# Binder Side Chains at a Response Regulator Surface

## The binding site

The target is a response regulatory domain-containing protein from Croceicoccus, possibly shown as a single domain. The binder is a 63-residue miniprotein.

Target sequence: MNEAAHRPVQVLVVDDEALVAFDIADQCEAAGYEVIGPALTLNQGLELVAQHTPSLALLDINIRNELVWPLARVLRERSVPTVFISANCRHAEIDNEFTAAACLDKPINWDQVMQTVAPLLGLPYAAD

Starting binder sequence: PDYYLALYLANRPKFEELTKRFDPLPPSFSYSSLKDPEDKADYKFYMFYKYELKPYIERLLAQ

Here is the predicted structure of the unmutated complex.
């Protein structure tokens, strides 16, 4: 079975803290994904999705003094799976508008992130 | 002591070098296209400078 399409999975990463954004990016690369970004501002994220079609997005909710919702809406319109990674997952928008999106708490648990991401990309799990 | 200020002052030539190298980025730029770990580290340091350290210093100097 040819489960590897020989195309890289591309993951958009947006987080306004450089250390966090690049930790996410490096972990995604260690998992075999290519990274779009990471973007450290909402505008950078919006510019990236205008030029690229990510396979999945990992988004912080608070990006400086802005909420990520405009970017999340573009991604939803394009049927790009989204996982929020945030210090505060208590937002009505998650419950009411982004109901298909998971929200994972900071500090980041990488096993949890990868377990959440793999099925959204249609990839098999490692058996546990 | 203000560790962000000390970091900025100790690395001004490096930040100038990194700015010339990475600003502006071409539209096709990708973090994953940087294969050398030292290039990745330089890019991370540049991005930290541009979006976190430099704005902090500018706010500090404006006081």
């Amino acid at each position: 079975m040819n489960e590897a399409a020989h195309r890289p999975v591309q993951v958009l990463v947006v987080d306004d803290e450089a250390l966090v954004a690049f930790d996410i990016a490096d972990q995604c690369e260690a998992a075999g994904y290519e990274v779009i970004g990471p973007a450290l501002t909402l505008n950078q994220g919006l510019e990236l999705v205008a030029q690229h079609t990510p396979s999945l997005a990992l988004l912080d909710i608070n990006i400086r003094n802005e909420l990520v919702w405009p970017l999340a809406r573009v991604l939803r319109e394009r049927s790009v799976p989204t996982v929020f990674i945030s210090a505060n997952c208590r937002h009505a928008e998650i419950d009411n508008e982004f109901t298909a999106a998971a929200c994972l708490d900071k500090p980041i648990n990488w096993d949890q992130v990868m377990q959440t991401v793999a099925p959204l990309l249609g990839l098999p799990y490692a058996a546990d | 002591p203000d560790y962000y200020l000390a970091l900025y002052l100790a690395n001004r030539p490096k930040f100038e070098e990194l700015t010339k190298r990475f600003d502006p980025l071409p539209p096709s730029f990708s973090y994953s296209s940087l294969k050398d770990p030292e290039d990745k580290a330089d890019y991370k340091f540049y991005m930290f400078y541009k979006y976190e350290l430099k704005p902090y210093i500018e706010r500090l100097l404006a006081q």

Every structure and outcome here comes from a prediction model; no assay has measured any of them.

The target site combines greasy residues (Phe22, Pro38, Leu40) with acidic ones (Asp26, Glu29, Glu34). The binder meets it with a loop around Tyr31 and Ser32 and with one face of its second helix, from Lys40 to residue 52. The starting design is the first reference. Each later design alters the current reference, and replaces it only if predicted to be better.

## The loop beside Glu29 and Glu34

The first design is P27L/S32D. Binder Pro27 makes only marginal contact with target Gln51 and His52. Binder Ser32 hydrogen-bonds to target Glu29 and to the backbone of Val35, and rests against Glu34. Adding P27L/S32D to the binder should make binding much weaker, so the reference stays. Asp32 keeps the Val35 bond but sits near Glu29 and Glu34, where repulsion between negative charges is a likely cost.

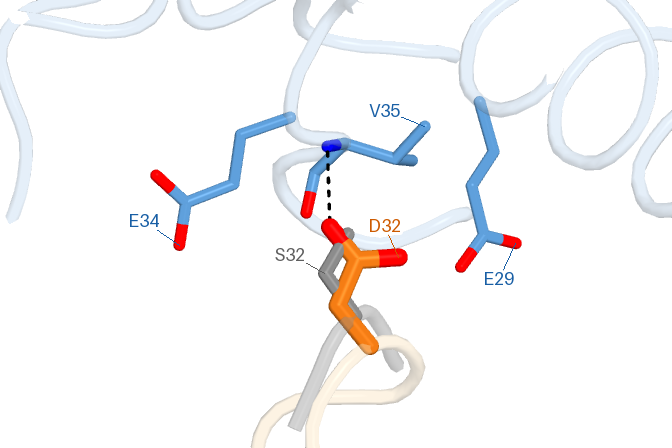
Close-up of S32D beside target Glu29, Glu34 and Val35, with the old side chain in gray, the new one in orange and target residues in blue. Each close-up shows one of several predicted models, with close polar atoms joined by dashes; the text counts only contacts that most of the models share.

## The helix across Phe22 and Ala18

K44E/E52K changes two helix positions. Binder Lys44 packs against target Phe22 and forms a salt bridge with Asp26; the side chain of binder Glu52 hydrogen-bonds to the backbone of Ala18. For the K44E/E52K variant, the interface is predicted to bind far worse, and the reference is kept. The model gives no reliable placement for either new residue. Glu44 would probably lose the attraction to Asp26, since both are negative.

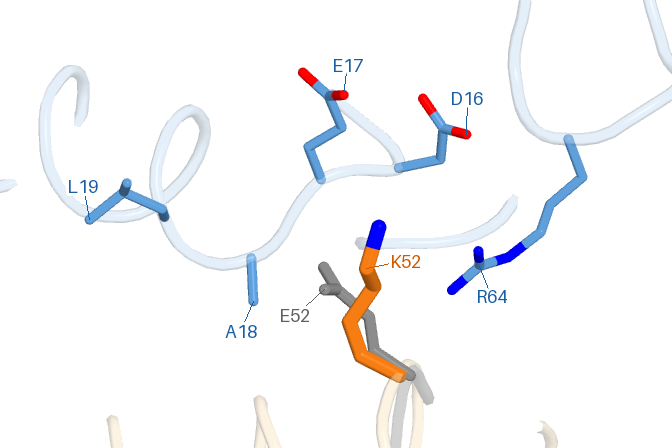
Close-up of E52K, laid onto the earlier design's pose, near target Asp16, Glu17, Ala18, Leu19 and Arg64.

Next comes Y31F/K44R/M47Q/Y51E. Binder Tyr31 packs among target Phe22, Ala25, Glu29 and Pro38 and hydrogen-bonds to Asp26. Lys44 is as before, Met47 covers Phe22 and Leu40, and Tyr51 packs on Leu40, Thr41 and Gln44, with hydrogen bonds to Gln44 and, through its own backbone, to Arg64. The interface after these changes is plausibly far less stable, and they are dropped. With no trustworthy pose, the share of each is unknown; replacing greasy Met47 and aromatic Tyr51 with polar residues may contribute.

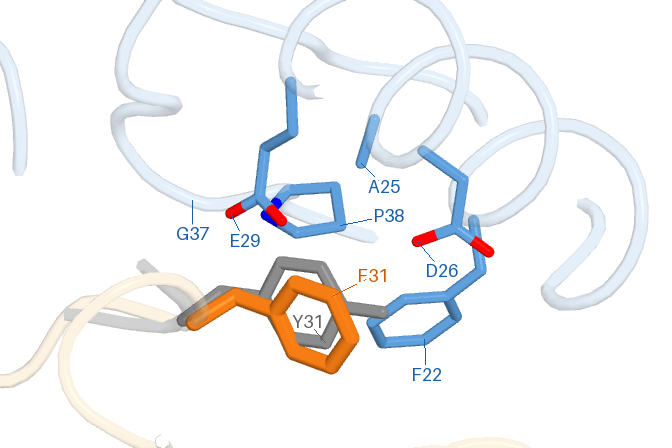
Close-up of Y31F, laid onto the earlier design's pose, near target Phe22, Ala25, Asp26, Glu29, Gly37 and Pro38.

F48I/E52L works at the far end of the helix, where binder Phe48 packs on target Ala18 and Glu52 bonds to that residue's backbone. Adding F48I/E52L should make binding much weaker, leaving the reference in place. The new contacts cannot be read with confidence, but leucine cannot supply the side-chain hydrogen bond that Glu52 made.

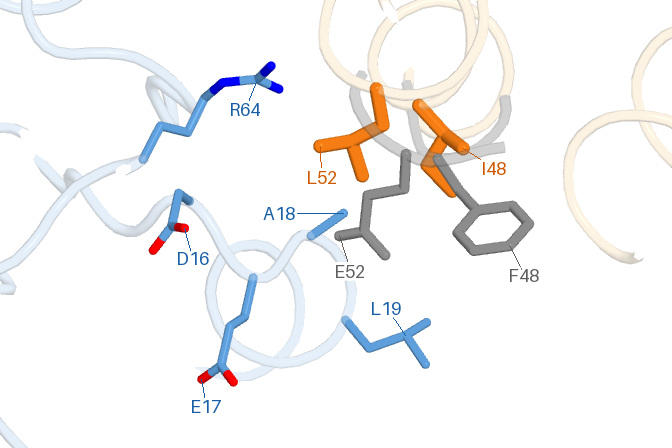
Close-up of F48I/E52L near target Asp16, Glu17, Ala18, Leu19 and Arg64.

Y43F/E52Y pairs a subtle change with a bulky one. Binder Tyr43 packs on target Phe22, and Glu52 holds the Ala18 backbone. For the Y43F/E52Y variant, the interface is predicted to bind far worse; the reference remains. Neither residue is placed dependably. Tyrosine's larger ring may fit poorly at position 52, though the design does not separate the two changes.

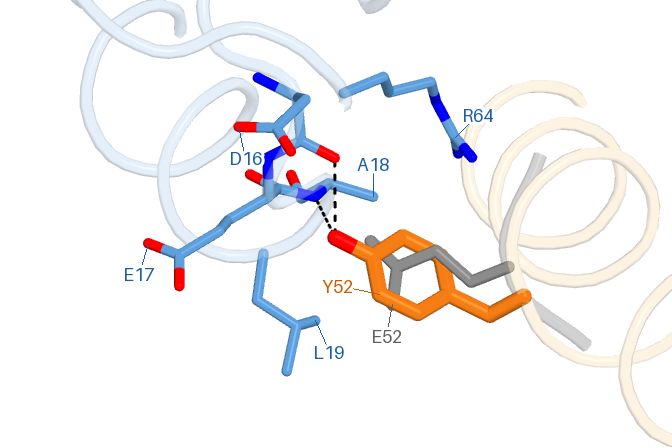
Close-up of E52Y near target Asp16, Glu17, Ala18, Leu19 and Arg64.

## Loop and helix changed together

Y31T/Y43F/K44N/M47N alters four residues that all pack on target Phe22; Tyr31 and Lys44 also engage Asp26. The interface after these changes is plausibly much less stable, and none is carried forward. The predicted pose is too uncertain to show what replaces the old contacts. Threonine and asparagine offer less greasy surface than tyrosine and methionine, a plausible reason for the loss.

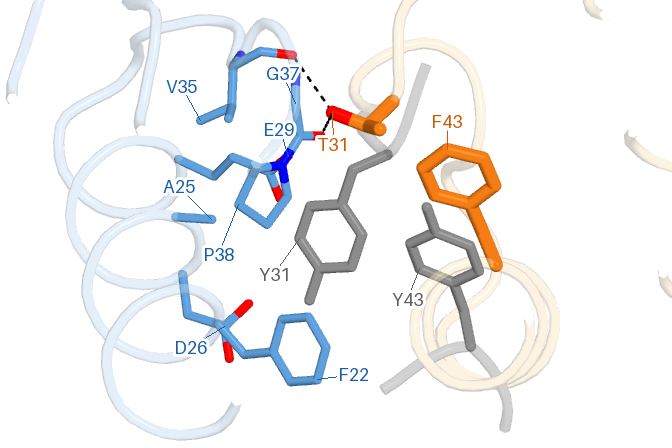
Close-up of Y31T/Y43F near target Phe22, Ala25, Asp26, Glu29, Val35, Gly37 and Pro38.

S32V/K44V/M47F/E52S touches the Ser32 bonds to target Glu29 and Val35, the Lys44 salt bridge with Asp26, Met47's packing on Phe22 and Leu40, and Glu52's bond to Ala18. Adding these changes should make binding much weaker, so the reference holds. No contact is resolved reliably, but valine can replace neither the hydrogen bonds of Ser32 nor the charge of Lys44.

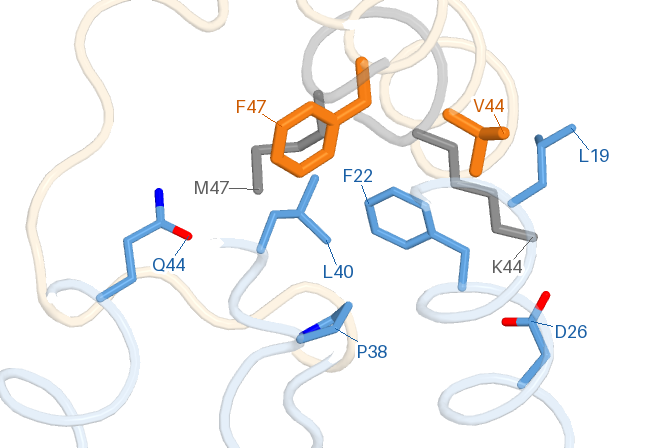
Close-up of K44V/M47F near target Leu19, Phe22, Asp26, Pro38, Leu40 and Gln44.

In S32F/K40R/Y43N/E52F, the old residues are Ser32, bonded to target Glu29 and Val35; Lys40, in a salt bridge with Glu29; Tyr43, packed on Phe22; and Glu52, bonded to Ala18. This variant's interface is predicted to bind far worse, and the reference is retained. Its contacts are unclear. K40R preserves the positive charge, so losing Ser32's polar group to a large greasy ring is a likelier problem.

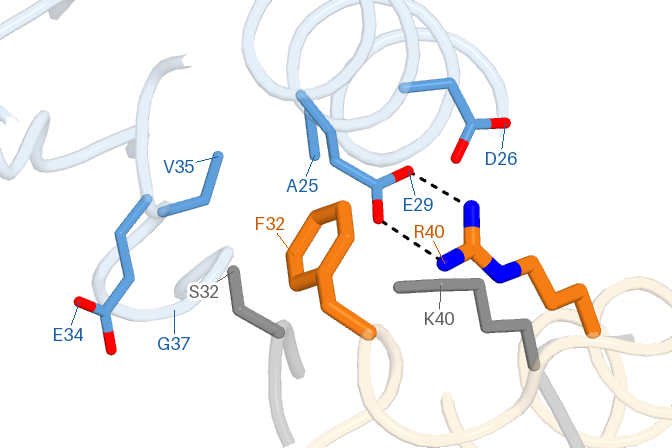
Close-up of S32F/K40R near target Ala25, Asp26, Glu29, Glu34, Val35 and Gly37.

S32N/K44R/Y51R/E52G again spans both regions: Ser32 at target Glu29 and Val35, Lys44 at Phe22 and Asp26, Tyr51 at Leu40, Thr41, Gln44 and Arg64, and Glu52 at Ala18. The interface after these changes is plausibly far less stable; all four are set aside. The model does not settle on a pose. Arg51 gives up an aromatic ring and brings positive charge toward target Arg64, which may hurt.

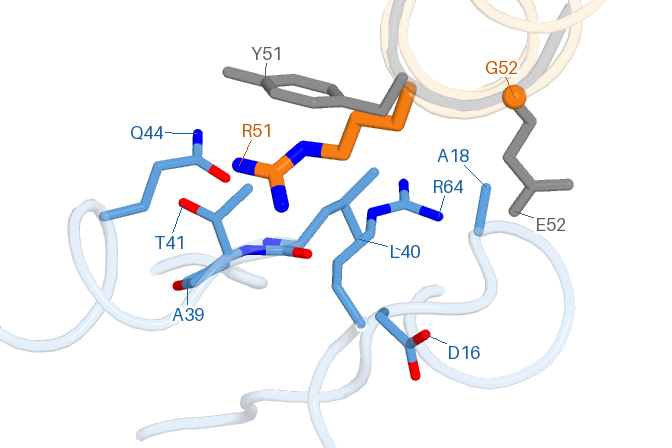
Close-up of Y51R/E52G, laid onto the earlier design's pose, near target Asp16, Ala18, Ala39, Leu40, Thr41, Gln44 and Arg64.

## The helix end at Ala18

F48L/E52K returns to binder Phe48, which packs on target Ala18, and Glu52, which bonds to its backbone. Adding F48L/E52K should make binding much weaker, and the reference does not move. The new contacts stay unresolved. Leucine is still greasy but lacks Phe48's flat aromatic ring, one possible reason.

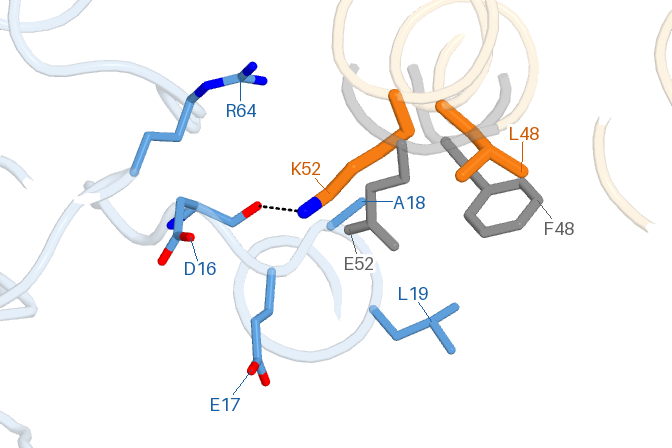
Close-up of F48L/E52K near target Asp16, Glu17, Ala18, Leu19 and Arg64.

S32L/K40Y/K44N/F48V replaces Ser32 at target Glu29, Glu34 and Val35, Lys40 at Glu29, Lys44 at Phe22 and Asp26, and Phe48 at Ala18. For this variant, the interface is predicted to bind far worse, so the reference is unchanged. Its pose is not dependable, but removing two positive charges that face acidic target residues is a likely cost.

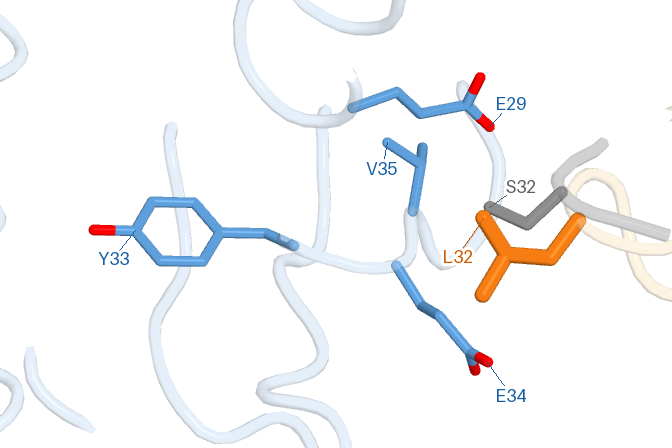
Close-up of S32L, laid onto the earlier design's pose, near target Glu29, Tyr33, Glu34 and Val35.

E52Q/I57V swaps Glu52, bonded to the target's Ala18 backbone, and Ile57, which has no steady target contact. The interface after E52Q/I57V is plausibly more stable, and both changes enter the new reference. Gln52 keeps the Ala18 bond and also packs on target Glu17. Losing a negative charge near that acidic residue probably helps, though the effect of I57V is not separated.

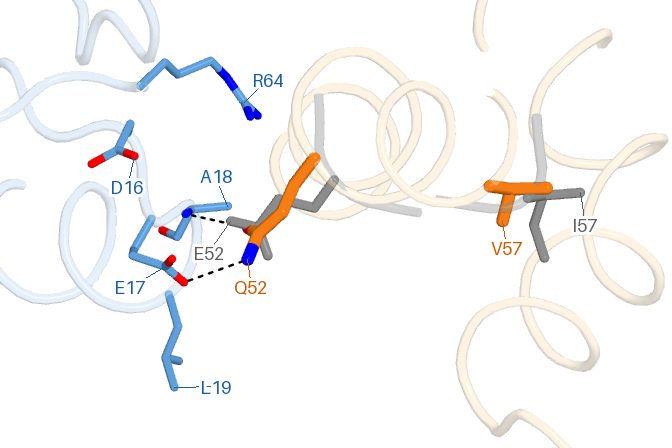
Close-up of E52Q/I57V near target Asp16, Glu17, Ala18, Leu19 and Arg64.

## Phe22 and positions away from the contact surface

A6E/R21K/S33D/Y43F includes three positions without steady target contact: 6, 21 and 33. The fourth, Tyr43, packs on target Phe22. Adding these changes should make binding tighter, and all four join the reference. Phe43 keeps its packing on Phe22. Unchanged loop residues gain contacts: Ser28 packs on target Gln51 and bonds to His52 through its backbone, while Phe29 and target Gly37 pair backbone to backbone. The contacts do not show which change is responsible.

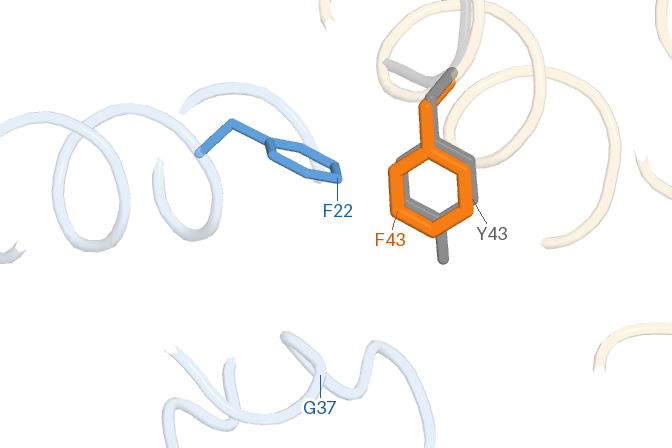
Close-up of Y43F near target Phe22 and Gly37.

## The loop from Pro27 to Ser32

P27N/S28Y alters Pro27, now packed on target Glu47, and Ser28, in contact with Gln51 and His52. For the P27N/S28Y variant, the interface is predicted to bind far worse, and the reference stands. Asn27 shifts to Gln51, Tyr28 keeps the contacts of Ser28, and neighboring Phe29 loses its backbone bond to Gly37. Tyrosine's bulk may disturb the loop, but this is uncertain.

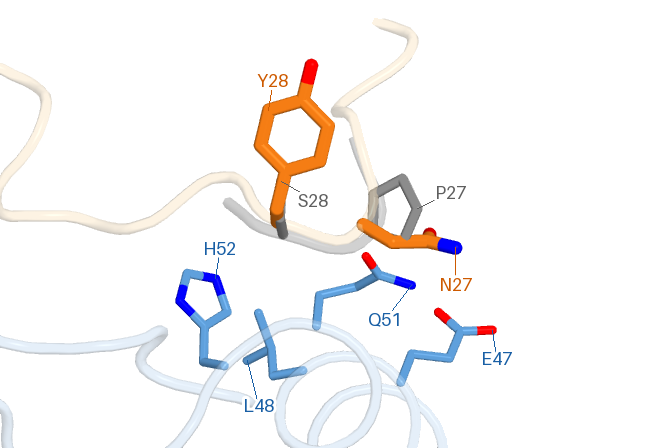
Close-up of P27N/S28Y near target Glu47, Leu48, Gln51 and His52.

F29T/F43I removes two aromatic rings. Phe29 packs on target Gly37, Pro38, Gln44 and Leu48 and pairs with the Gly37 backbone; Phe43 packs on Phe22. The interface after F29T/F43I is plausibly much less stable, and neither change is kept. Ile43 still reaches Phe22, but Thr29 has no steady contact. Threonine is probably too small to replace the phenylalanine ring.

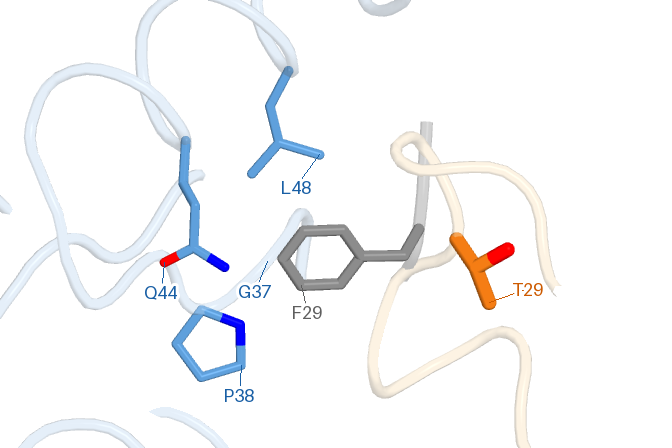
Close-up of F29T near target Gly37, Pro38, Gln44 and Leu48.

Y31F/F48N tests Tyr31, which packs around target Phe22 and bonds to Asp26, and Phe48, which packs on Ala18. Adding Y31F/F48N should make binding much weaker; the reference persists. Phe31 keeps the packing but loses the Asp26 bond and a backbone bond to Val35. Asn48 still touches Ala18. The missing hydroxyl at position 31 is a likely factor, alongside the polar swap at 48.

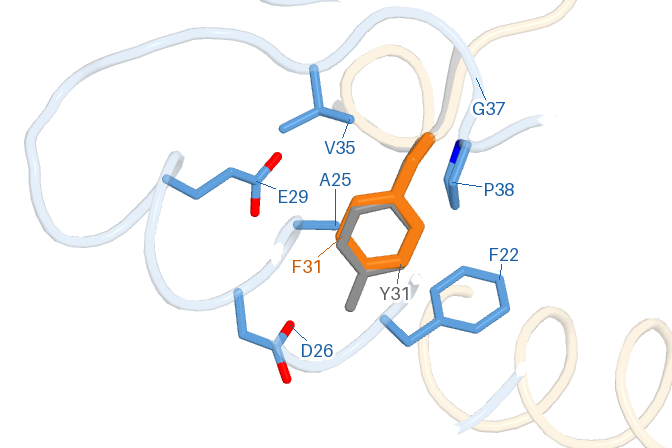
Close-up of Y31F near target Phe22, Ala25, Asp26, Glu29, Val35, Gly37 and Pro38.

F29Y/S32E changes Phe29, set against target Gly37, Pro38, Gln44 and Leu48, and Ser32, bonded to Glu29 and Val35. For the F29Y/S32E variant, the interface is predicted to bind far worse, and the reference is maintained. Tyr29 gains a bond to the Pro38 backbone but loses the Gly37 pairing and the Gln44 contact. Glu32 loses both Ser32 bonds and sits near Glu34, where like charges probably repel.

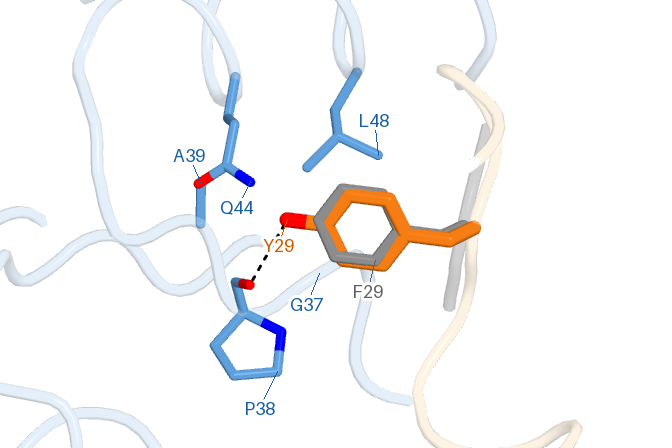
Close-up of F29Y near target Gly37, Pro38, Ala39, Gln44 and Leu48.

## From the loop to the helix end

P27I/K44Y/Y51Q/R59W replaces Pro27 at target Glu47, Lys44 at Phe22 and Asp26, Tyr51 at Leu40, Thr41, Gln44 and Arg64, and Arg59, which lies near like-charged Arg64. The interface after these changes is plausibly far less stable, and they are not adopted. No reliable pose emerges. K44Y gives up the charge facing Asp26 and Y51Q an aromatic ring, so either could contribute.

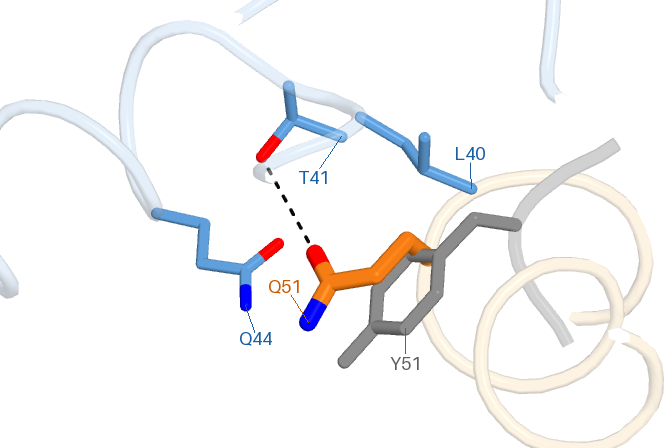
Close-up of Y51Q near target Leu40, Thr41 and Gln44.

The overall best is therefore the reference carrying E52Q/I57V and A6E/R21K/S33D/Y43F, with a confidently predicted interface and predicted binding far better than the starting design's.

Final binder sequence: PDYYLELYLANRPKFEELTKKFDPLPPSFSYSDLKDPEDKADFKFYMFYKYQLKPYVERLLAQ

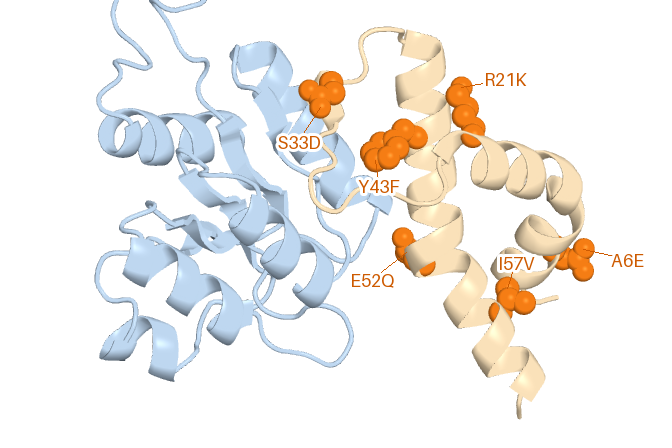
The whole final complex, with the target in pale blue, the binder in pale orange and the side chains that differ from the start as orange spheres.

## What this target wants from a binder

The predictions favor a loop that presents Phe29 to target Gly37, Pro38 and Leu48, Tyr31 to Phe22 and Asp26, and Ser32 to Glu29 and Val35. Position 29 seems to need an aromatic ring, and position 31 a ring with a hydroxyl. Position 32 appears to suit a small, uncharged polar side chain; acidic and greasy replacements all appear in weaker designs, as does asparagine.

On the helix, the predictions favor lysine at 40 and 44, facing Glu29 and Asp26. Arginine keeps the charge but appears only in weaker combinations, so its own effect is unknown. Greasy Met47 and aromatic Phe43, Phe48 and Tyr51 cover Phe22, Ala18 and Leu40. Phenylalanine at 43 occurs in both weaker and stronger designs, so its partners matter. Gln52 suits the Ala18 edge, offering a hydrogen bond without negative charge.

The main things to avoid are acidic side chains near Glu29, Glu34 or Asp26, and small or polar replacements for the packing residues. These lessons remain tentative, because every design combines changes and none isolates a single position.